A tryptophan, the only one in its chain, sits on a strand at the binding site of the target, a ketosteroid isomerase-related protein from Bacteroidota. The site spans strands, helices and loops, and a helical minibinder of 72 residues meets it mainly through its third helix. All structures and changes in binding here come from computation, not from measurement.

Target sequence: MATQQSNEQIVRALYEAAEVQDSKLFTSMFTPDGYFWDVSAGKKYYGEDIGNTVDIYAKAFPNMHRELLKVYVKDEENMVMVELTLNGTHNGPLELPLGTIPPTGKTINTPCADFFLLENGKIKQFHCYTAATILFAQIGLLDKIQL

Starting binder sequence: SRAKELLEKGKDYVRDNASDVDLDELEELADELEKENPLLSALLYAYYGEVQKREAIKKFLGDEAEEFFRNN

Folding the sequences together gives this model.
């Protein structure tokens, strides 16, 4: 029997690519028409742009670590859900759609839920639900938003 | 203002699922404000994401979603 990675193994390998900040490897793990959707930022990335998601956070948080808390698998639907936290120190500029946030020196441990649809051993859809209000609070941005 | 109302509905939805939140309206207003008030736009997108996350978890976990929400 030929050995193939399970959907869970593929998703865990994706996080390892992000851990070592290898954005080209990260991007290569998506199908040709696959995408990363940063839902809390309202931005989708396709093709070569997918690696930008790793690069943006690696620049802002050079010690970024994604701590996986629980992995849920639905192999019959080729879906994986991951509960994790984004951990790091904000020591570089953070380039968001709202603008670039200069380094604050603050530490984050932001909750996130990630949803994956896989196809033929690659990621077709990555929907990322970062708790952006918590992220903004942890880097001190929330106090600057006026209603 | 309409942005403030949507933010309060988003907060209520995330806290206890008690309010109706129009995802299309959240996204539309966030888009409209992107240039004029990028910080407010970003906050509206953050709540858009939280509402979408809750719905995505309900779909993925089905009947087990309520236990998940109680624990998280």
């Amino acid at each position: 029997m030929a050995t193939q990675q399970s959907n869970e193994q593929i998703v865990r390998a994706l996080y390892e690519a992000a851990e070592v900040q290898d954005s080209k490897l990260f991007t290569s793990m998506f199908t040709p028409d696959g995408y990363f959707w940063d839902v809390s930022a309202g931005k989708k990335y396709y093709g070569e742009d997918i690696g930008n998601t790793v690069d943006i956070y690696a620049k802002a948080f050079p010690n970024m670590h994604r701590e996986l808390l629980k992995v849920y698998v639905k192999d019959e639907e080729n879906m994986v859900m991951v509960e994790l936290t984004l951990n790091g120190t904000h020591n570089g500029p953070l380039e968001l759609p709202l603008g670039t946030i200069p380094p604050t020196g603050k530490t984050i441990n932001t909750p996130c839920a990630d949803f994956f649809l896989l196809e033929n051993g690659k990621i077709k859809q990555f929907h990322c639900y970062t708790a952006a209000t918590i992220l903004f609070a942890q880097i001190g941005l929330l106090d600057k938003i006026q209603l | 203002s309409r942005a403030k109302e949507l933010l309060e509905k988003g907060k209520d939805y995330v806290r206890d699922n008690a309010s109706d939140v129009d995802l299309d309206e959240l996204e539309e207003l966030a888009d409209e404000l992107e240039k004029e008030n990028p910080l407010l736009s970003a906050l509206l997108y953050a709540y858009y994401g939280e509402v979408q996350k809750r719905e995505a978890i309900k779909k993925f976990l089905g009947d087990e979603a309520e236990e998940f929400f109680r624990n998280n």

Each step makes one or more substitutions in the running best, which at first is the starting binder.

Problem: Where does a binder with phenylalanine in place of Ala46 and isoleucine in place of Leu61 land relative to the running best?

Solution: Far below it in predicted binding. Both positions are on helix 3, where Ala46 rests against the target's Ala132 and Leu61 against its Tyr72. The variant yields no reliable bound structure. A ring may be too bulky for the alanine's space, but either substitution could be responsible.

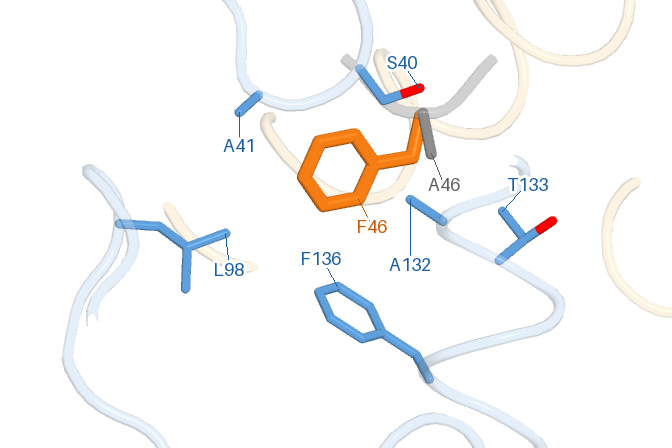
Phenylalanine in place of Ala46 near the target's Ala132, Thr133 and Phe136, with the old side chain gray, the new one orange and target residues blue. The close-ups each come from a single predicted structure, whose polar contacts are dashed; the text counts only contacts that most of the models share.

Problem: Should I expect methionine in place of Leu39, with phenylalanine in place of Leu40, to leave binding intact or change it?

Solution: Leave it about intact, by prediction. On helix 3, Met39 keeps the leucine's contacts with the target's Leu141 and Ile145 but loses Leu98. Phe40 settles against the target's Leu147, which Leu40 only grazes. Both remain hydrophobic, which probably suits this oily patch. Neither is carried forward.

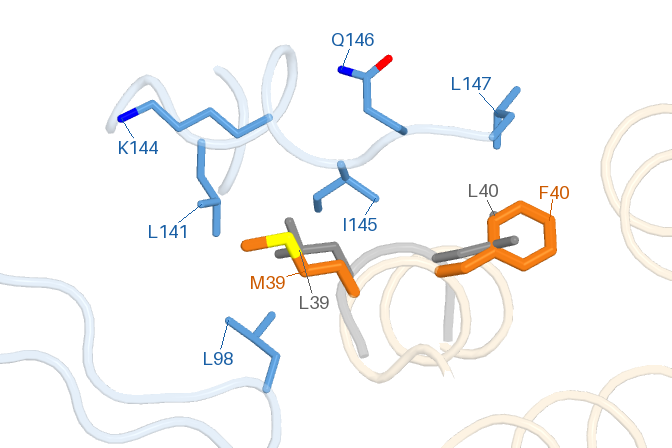
Methionine in place of Leu39 and phenylalanine in place of Leu40, with the target's Leu98, Leu141, Ile145 and Leu147.

Problem: Does glutamine in place of Leu39, with glutamate in place of Ala46, damage the interface?

Solution: Yes, predicted binding suffers greatly. The original residues touch the target's Leu98, Leu141, Ile145 and Ala132, all nonpolar, and the variant has no dependable placement. Burying an amide and a charge there is plausibly costly, though their effects cannot be separated.

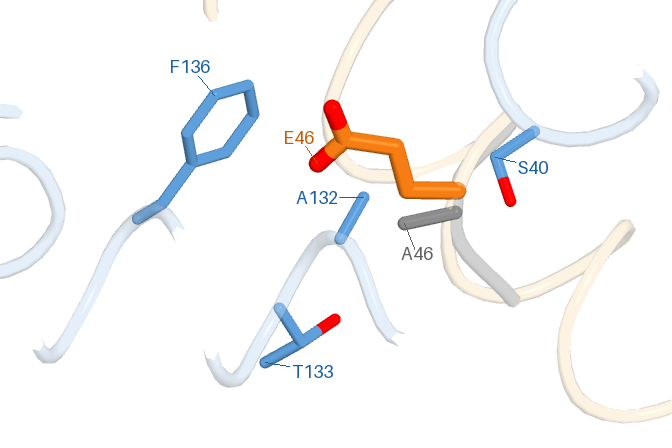
Glutamate in place of Ala46, with the target's Ser40, Ala132, Thr133 and Phe136.

Problem: Is it true that arginine in place of Lys53 makes the binder hold the target more poorly?

Solution: Yes, it is predicted to bind less well. Arginine keeps the positive charge and lies against the same target residues, Ala113 and Tyr129, while the binder's Glu50 gains a contact with the target's Ala131. These contacts do not explain the loss. Perhaps arginine's broad tip fits less comfortably in the middle of helix 3.

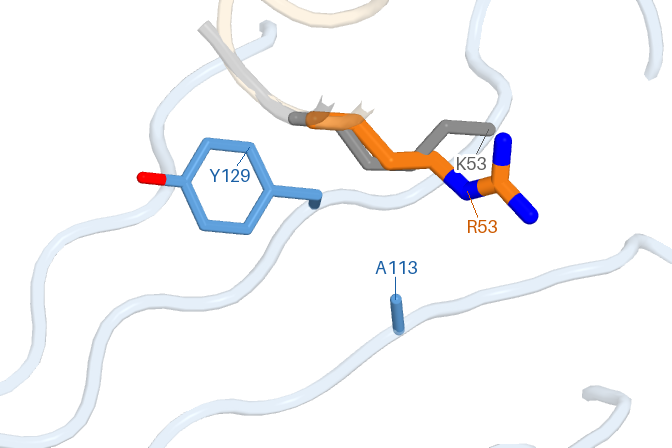
Arginine in place of Lys53, with the target's Ala113 and Tyr129.

Problem: Does arginine in place of Ala46, with valine in place of Ala56, make this a weaker binder?

Solution: Yes, it is expected to be much weaker. Ala46 faces the target's Ala132, and Ala56 its Phe115 and Tyr129; with both enlarged, no trustworthy complex emerges. Ala46 has now given way to aromatic, acidic and basic residues with the same result, suggesting a shortage of room, although each came with a second substitution.

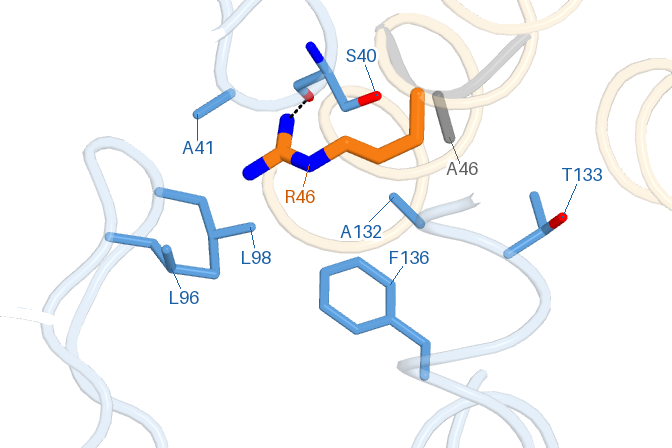
Arginine in place of Ala46, with the target's Leu98, Ala132, Thr133 and Phe136.

Problem: Isoleucine in place of Ala56: keep or toss?

Solution: Toss; predicted binding worsens sharply. Alanine touches the target's Phe115 and Tyr129, whereas isoleucine touches only Phe115, and the binder's Gln52 loses the target's Val39. The larger side chain probably props helix 3 away from the target's strands.

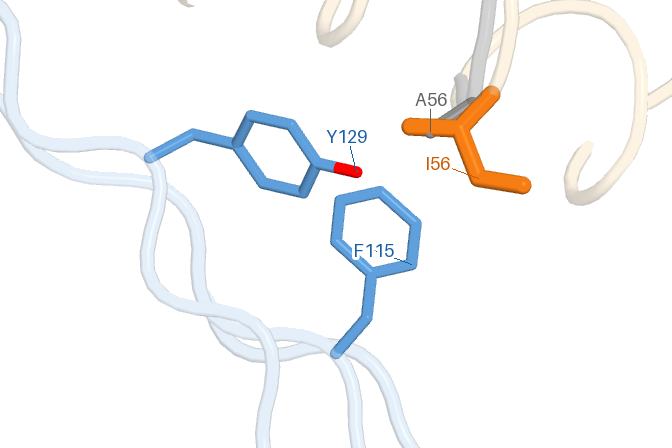
Isoleucine in place of Ala56, with the target's Phe115 and Tyr129.

Problem: Where does tyrosine in place of Ile57 land relative to the running best?

Solution: About on par in predicted binding. Tyrosine keeps this helix 3 position's contacts with the target's Met81 and Phe115, reaches Ala113 and hydrogen-bonds to Glu83. Meanwhile the binder's Leu61 loses the target's Tyr72, and its Phe68 loses Met81 and Glu83. Gains and losses seem to cancel, and Ile57 stays.

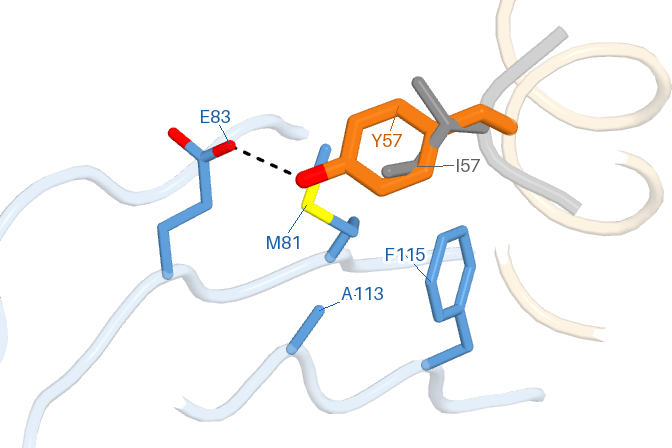
Tyrosine in place of Ile57, with the target's Met81, Glu83, Ala113 and Phe115.

Problem: Should I expect alanine in place of Gly10 to leave binding intact or change it?

Solution: Change it for the better, by prediction, and this variant becomes the running best. Neither residue at this helix 1 position touches the target consistently, and the binder's Leu7 loses the target's Leu147, so contacts do not account for the gain. Alanine favors helices more than glycine does and may steady the binder's fold.

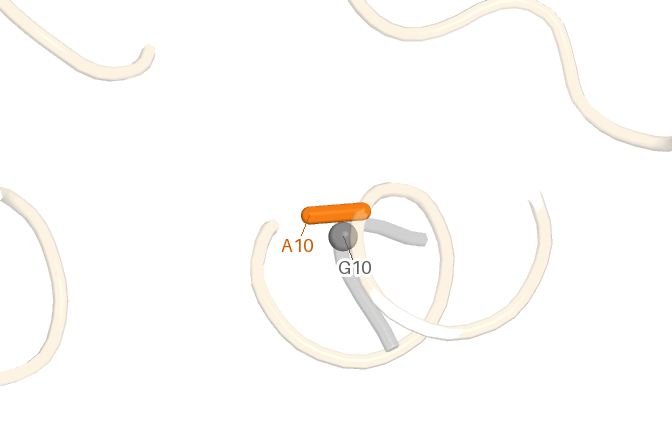
Alanine in place of Gly10, with no target residue close enough to be drawn.

Problem: Does valine in place of Phe60 damage the interface?

Solution: Yes, binding is predicted to suffer. Late in helix 3, Phe60 nestles among the target's Tyr72, Lys74, Met79, Val80, Met81 and Phe115, and makes a backbone hydrogen bond with Lys74. Valine retains only the packing against Lys74 and Phe115. It appears too small to cover this largely hydrophobic surface.

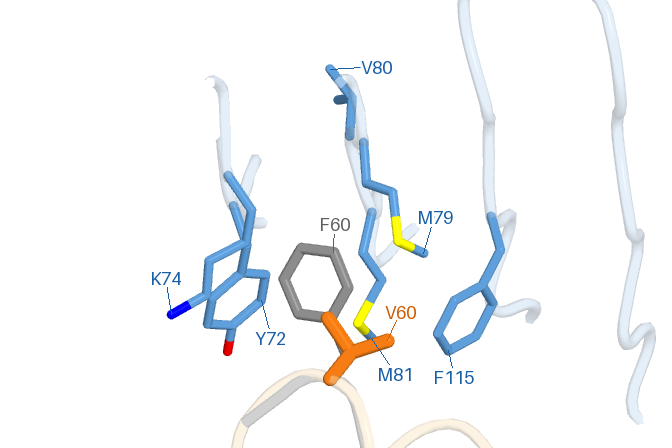
Valine in place of Phe60, with the target's Tyr72, Lys74, Met79, Val80, Met81 and Phe115.

Problem: Is it true that leucine in place of Ala56 makes the binder hold the target more poorly?

Solution: Yes, far more poorly in the prediction. Leucine still touches the target's Phe115 and Tyr129, but the surroundings shift. The binder's Leu7 and Tyr48 pick up the target's Leu147 and Trp37, and Gln52 hydrogen-bonds to its Tyr129. The binder's Leu39, Gln52 and Ile57 lose the target's Leu141, Val39 and Phe115, respectively. Since leucine suits helices yet fares as badly as isoleucine, bulk is the likely trouble.

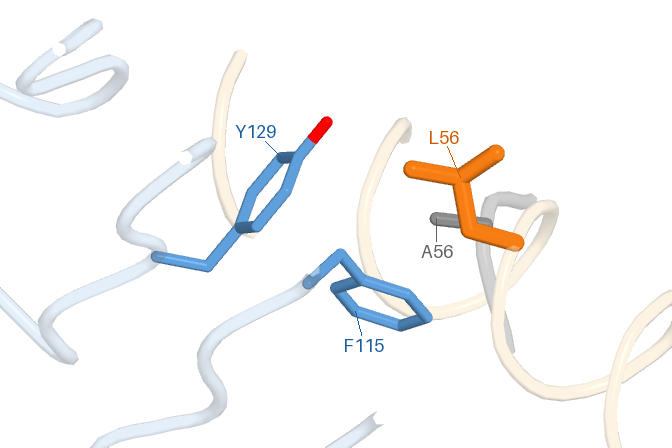
Leucine in place of Ala56, with the target's Phe115 and Tyr129.

Problem: Does arginine in place of Gly49 make this a weaker binder?

Solution: No, predicted binding is about unchanged. Glycine, midway along helix 3, only brushes the target's Val39, Ser40 and Tyr129. Arginine presses against Val39 and Ser40 and hydrogen-bonds to the Val39 backbone. Elsewhere the binder gains contacts with the target's Leu147, Thr133 and Ala131 but gives up contacts with Leu98, Leu141 and Ala41. The exchange looks even, and Gly49 stays.

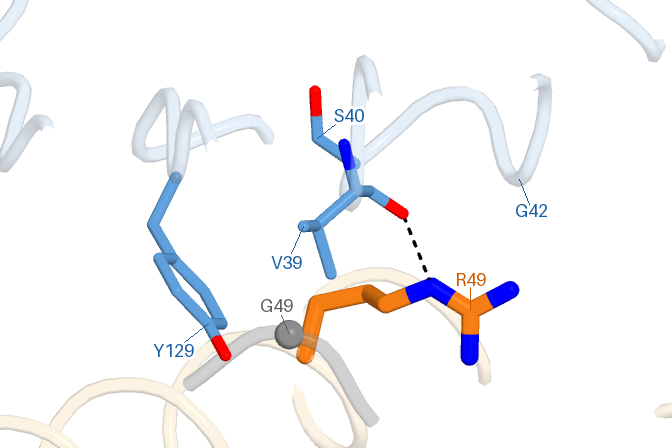
Arginine in place of Gly49, with the target's Val39, Ser40, Gly42 and Tyr129.

Problem: Valine in place of Tyr45 and tryptophan in place of Tyr48: keep or toss?

Solution: Either; computed binding is much the same. On helix 3, the smaller Val45 keeps the target's Ala41 but loses Gly42, while the larger Trp48 keeps the target's Val39 and adds Trp37. The binder's Leu43 gains the target's Phe136, as Pro38, Tyr47 and Gln52 lose their target contacts. This region seems tolerant, though one substitution could mask the other. Both tyrosines stay.

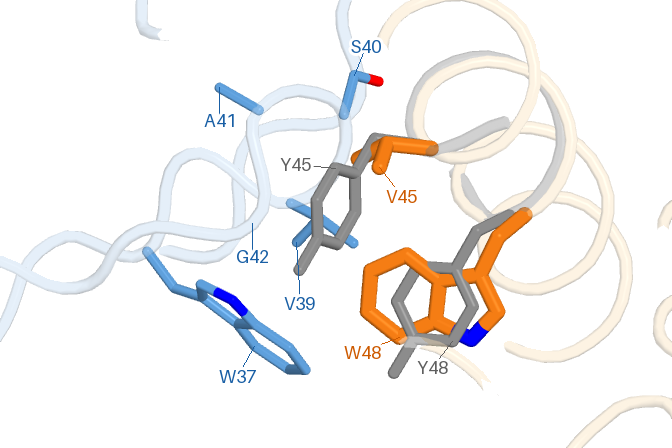
Valine in place of Tyr45 and tryptophan in place of Tyr48, with the target's Trp37, Val39, Ala41 and Gly42.

Problem: Where does methionine in place of Ala42 land relative to the running best?

Solution: Below it in predicted binding. Early in helix 3, both residues touch the target's Leu98 and Phe136, and the only gain is between the binder's Glu50 and the target's Ala131. The contacts offer no clear cause, but methionine may crowd a space that a methyl group already fills.

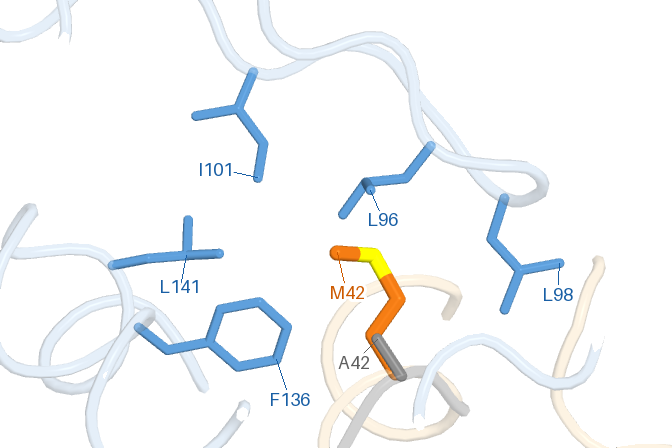
Methionine in place of Ala42, with the target's Leu96, Leu98, Phe136 and Leu141.

Problem: Should I expect alanine in place of Gly49 to leave binding intact or change it?

Solution: Change it for the worse, by prediction. Alanine packs against the target's Val39 and Ser40, which glycine only skims, but the binder's Ala46, Gln52 and Ile57 lose the target's Ala132, Val39 and Phe115, respectively. Size alone cannot explain this, since arginine is tolerated. Perhaps any side chain here nudges the helix, and arginine compensates with its hydrogen bond.

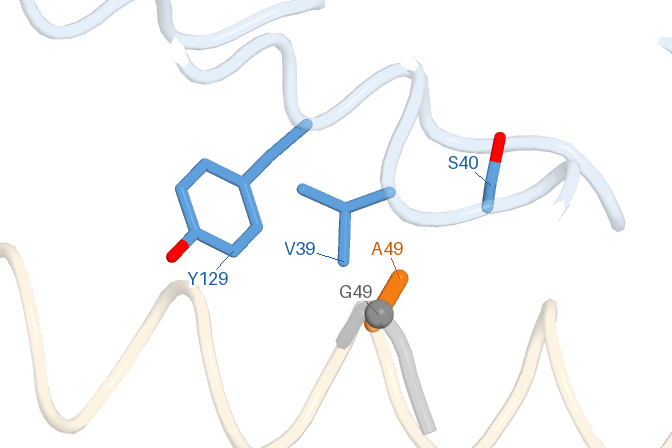
Alanine in place of Gly49, with the target's Val39, Ser40 and Tyr129.

Problem: Does histidine in place of Pro38 damage the interface?

Solution: No, it is predicted to benefit binding, and it joins Ala10 in the running best. At the start of helix 3, histidine touches the target's Leu98, as proline does. The binder's Leu39 and Leu43 now reach the target's Phe136, while Tyr47 and Gln52 lose its Thr133 and Val39. Removing the rigid proline may let this end of the helix settle better into the hydrophobic patch.

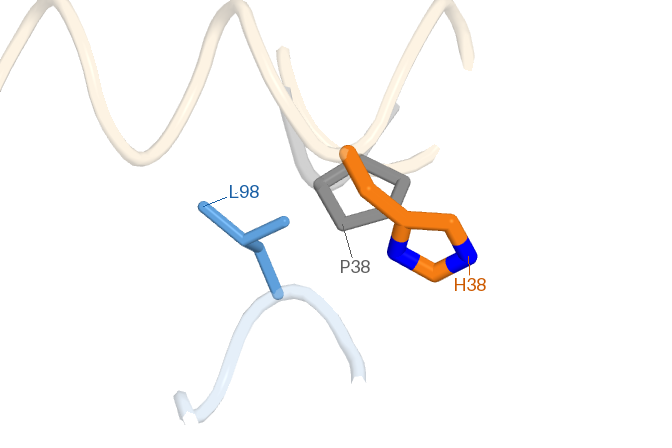
Histidine in place of Pro38, with the target's Leu98.

Problem: Is it true that glutamate in place of Leu23, with tyrosine in place of Phe68, makes the binder hold the target more poorly?

Solution: No, it is predicted to bind more strongly, and both substitutions are kept. On helix 2, Leu23 leans on the target's Trp37, whereas glutamate only grazes Trp37 and Lys44. On helix 4, Tyr68 preserves the ring's contacts with the target's Tyr72, Met81 and Glu83 and adds a hydrogen bond to Glu83. That bond may help, as may a negative charge near the target's Lys44, but neither substitution is tested alone.

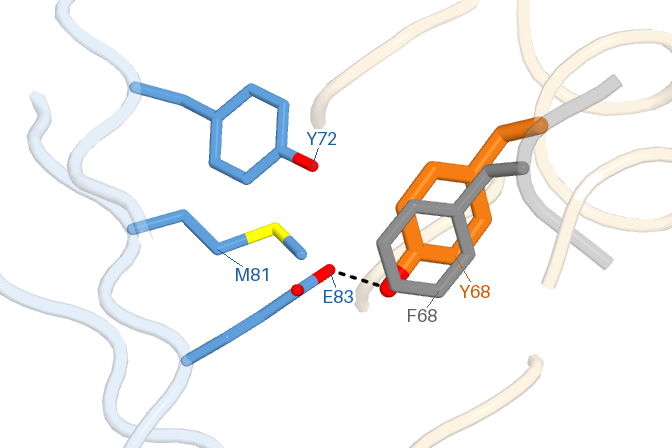
Tyrosine in place of Phe68, with the target's Tyr72, Met81 and Glu83.

The best design overall carries Ala10, Glu23, His38 and Tyr68. It is predicted to bind far better than the starting binder, and its interface is modelled with confidence.

Final binder sequence: SRAKELLEKAKDYVRDNASDVDEDELEELADELEKENHLLSALLYAYYGEVQKREAIKKFLGDEAEEYFRNN

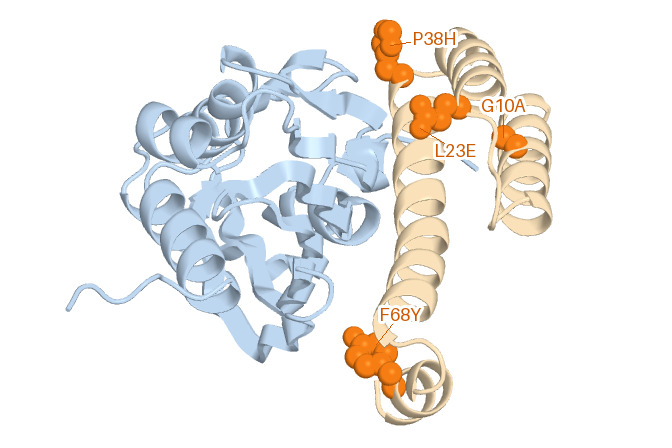
The whole final complex, with the target pale blue, the binder pale orange and the side chains that differ from the start as orange spheres.

The predictions favor a binder that lays one helix closely across this target, with large hydrophobic side chains toward each end. At one end, the binder's Leu39, Leu40 and Leu43 cover the target's Phe136, Leu141, Ile145 and Leu147. At the other, Phe60 spreads over the strands around the target's Tyr72, Met81 and Phe115, with Tyr68 nearby offering a ring and a hydroxyl to the target's Glu83.

Between those ends, the predictions favor small residues on the binder: alanine at 56 against the target's Phe115 and Tyr129, alanine at 42 against its Leu98 and Phe136, and probably alanine at 46 against its Ala132. They also prefer helix-forming alanine at binder position 10, histidine over proline at 38 and lysine over arginine at 53, while position 57 and the pair at 45 and 48 allow some variation. They argue against enlarging those interface alanines, shrinking Phe60, putting alanine at 49 and, less certainly, putting polar groups at 39 or 46. Extra contacts alone do not reliably improve predicted binding, since a gain in one place often comes with losses elsewhere along the helix.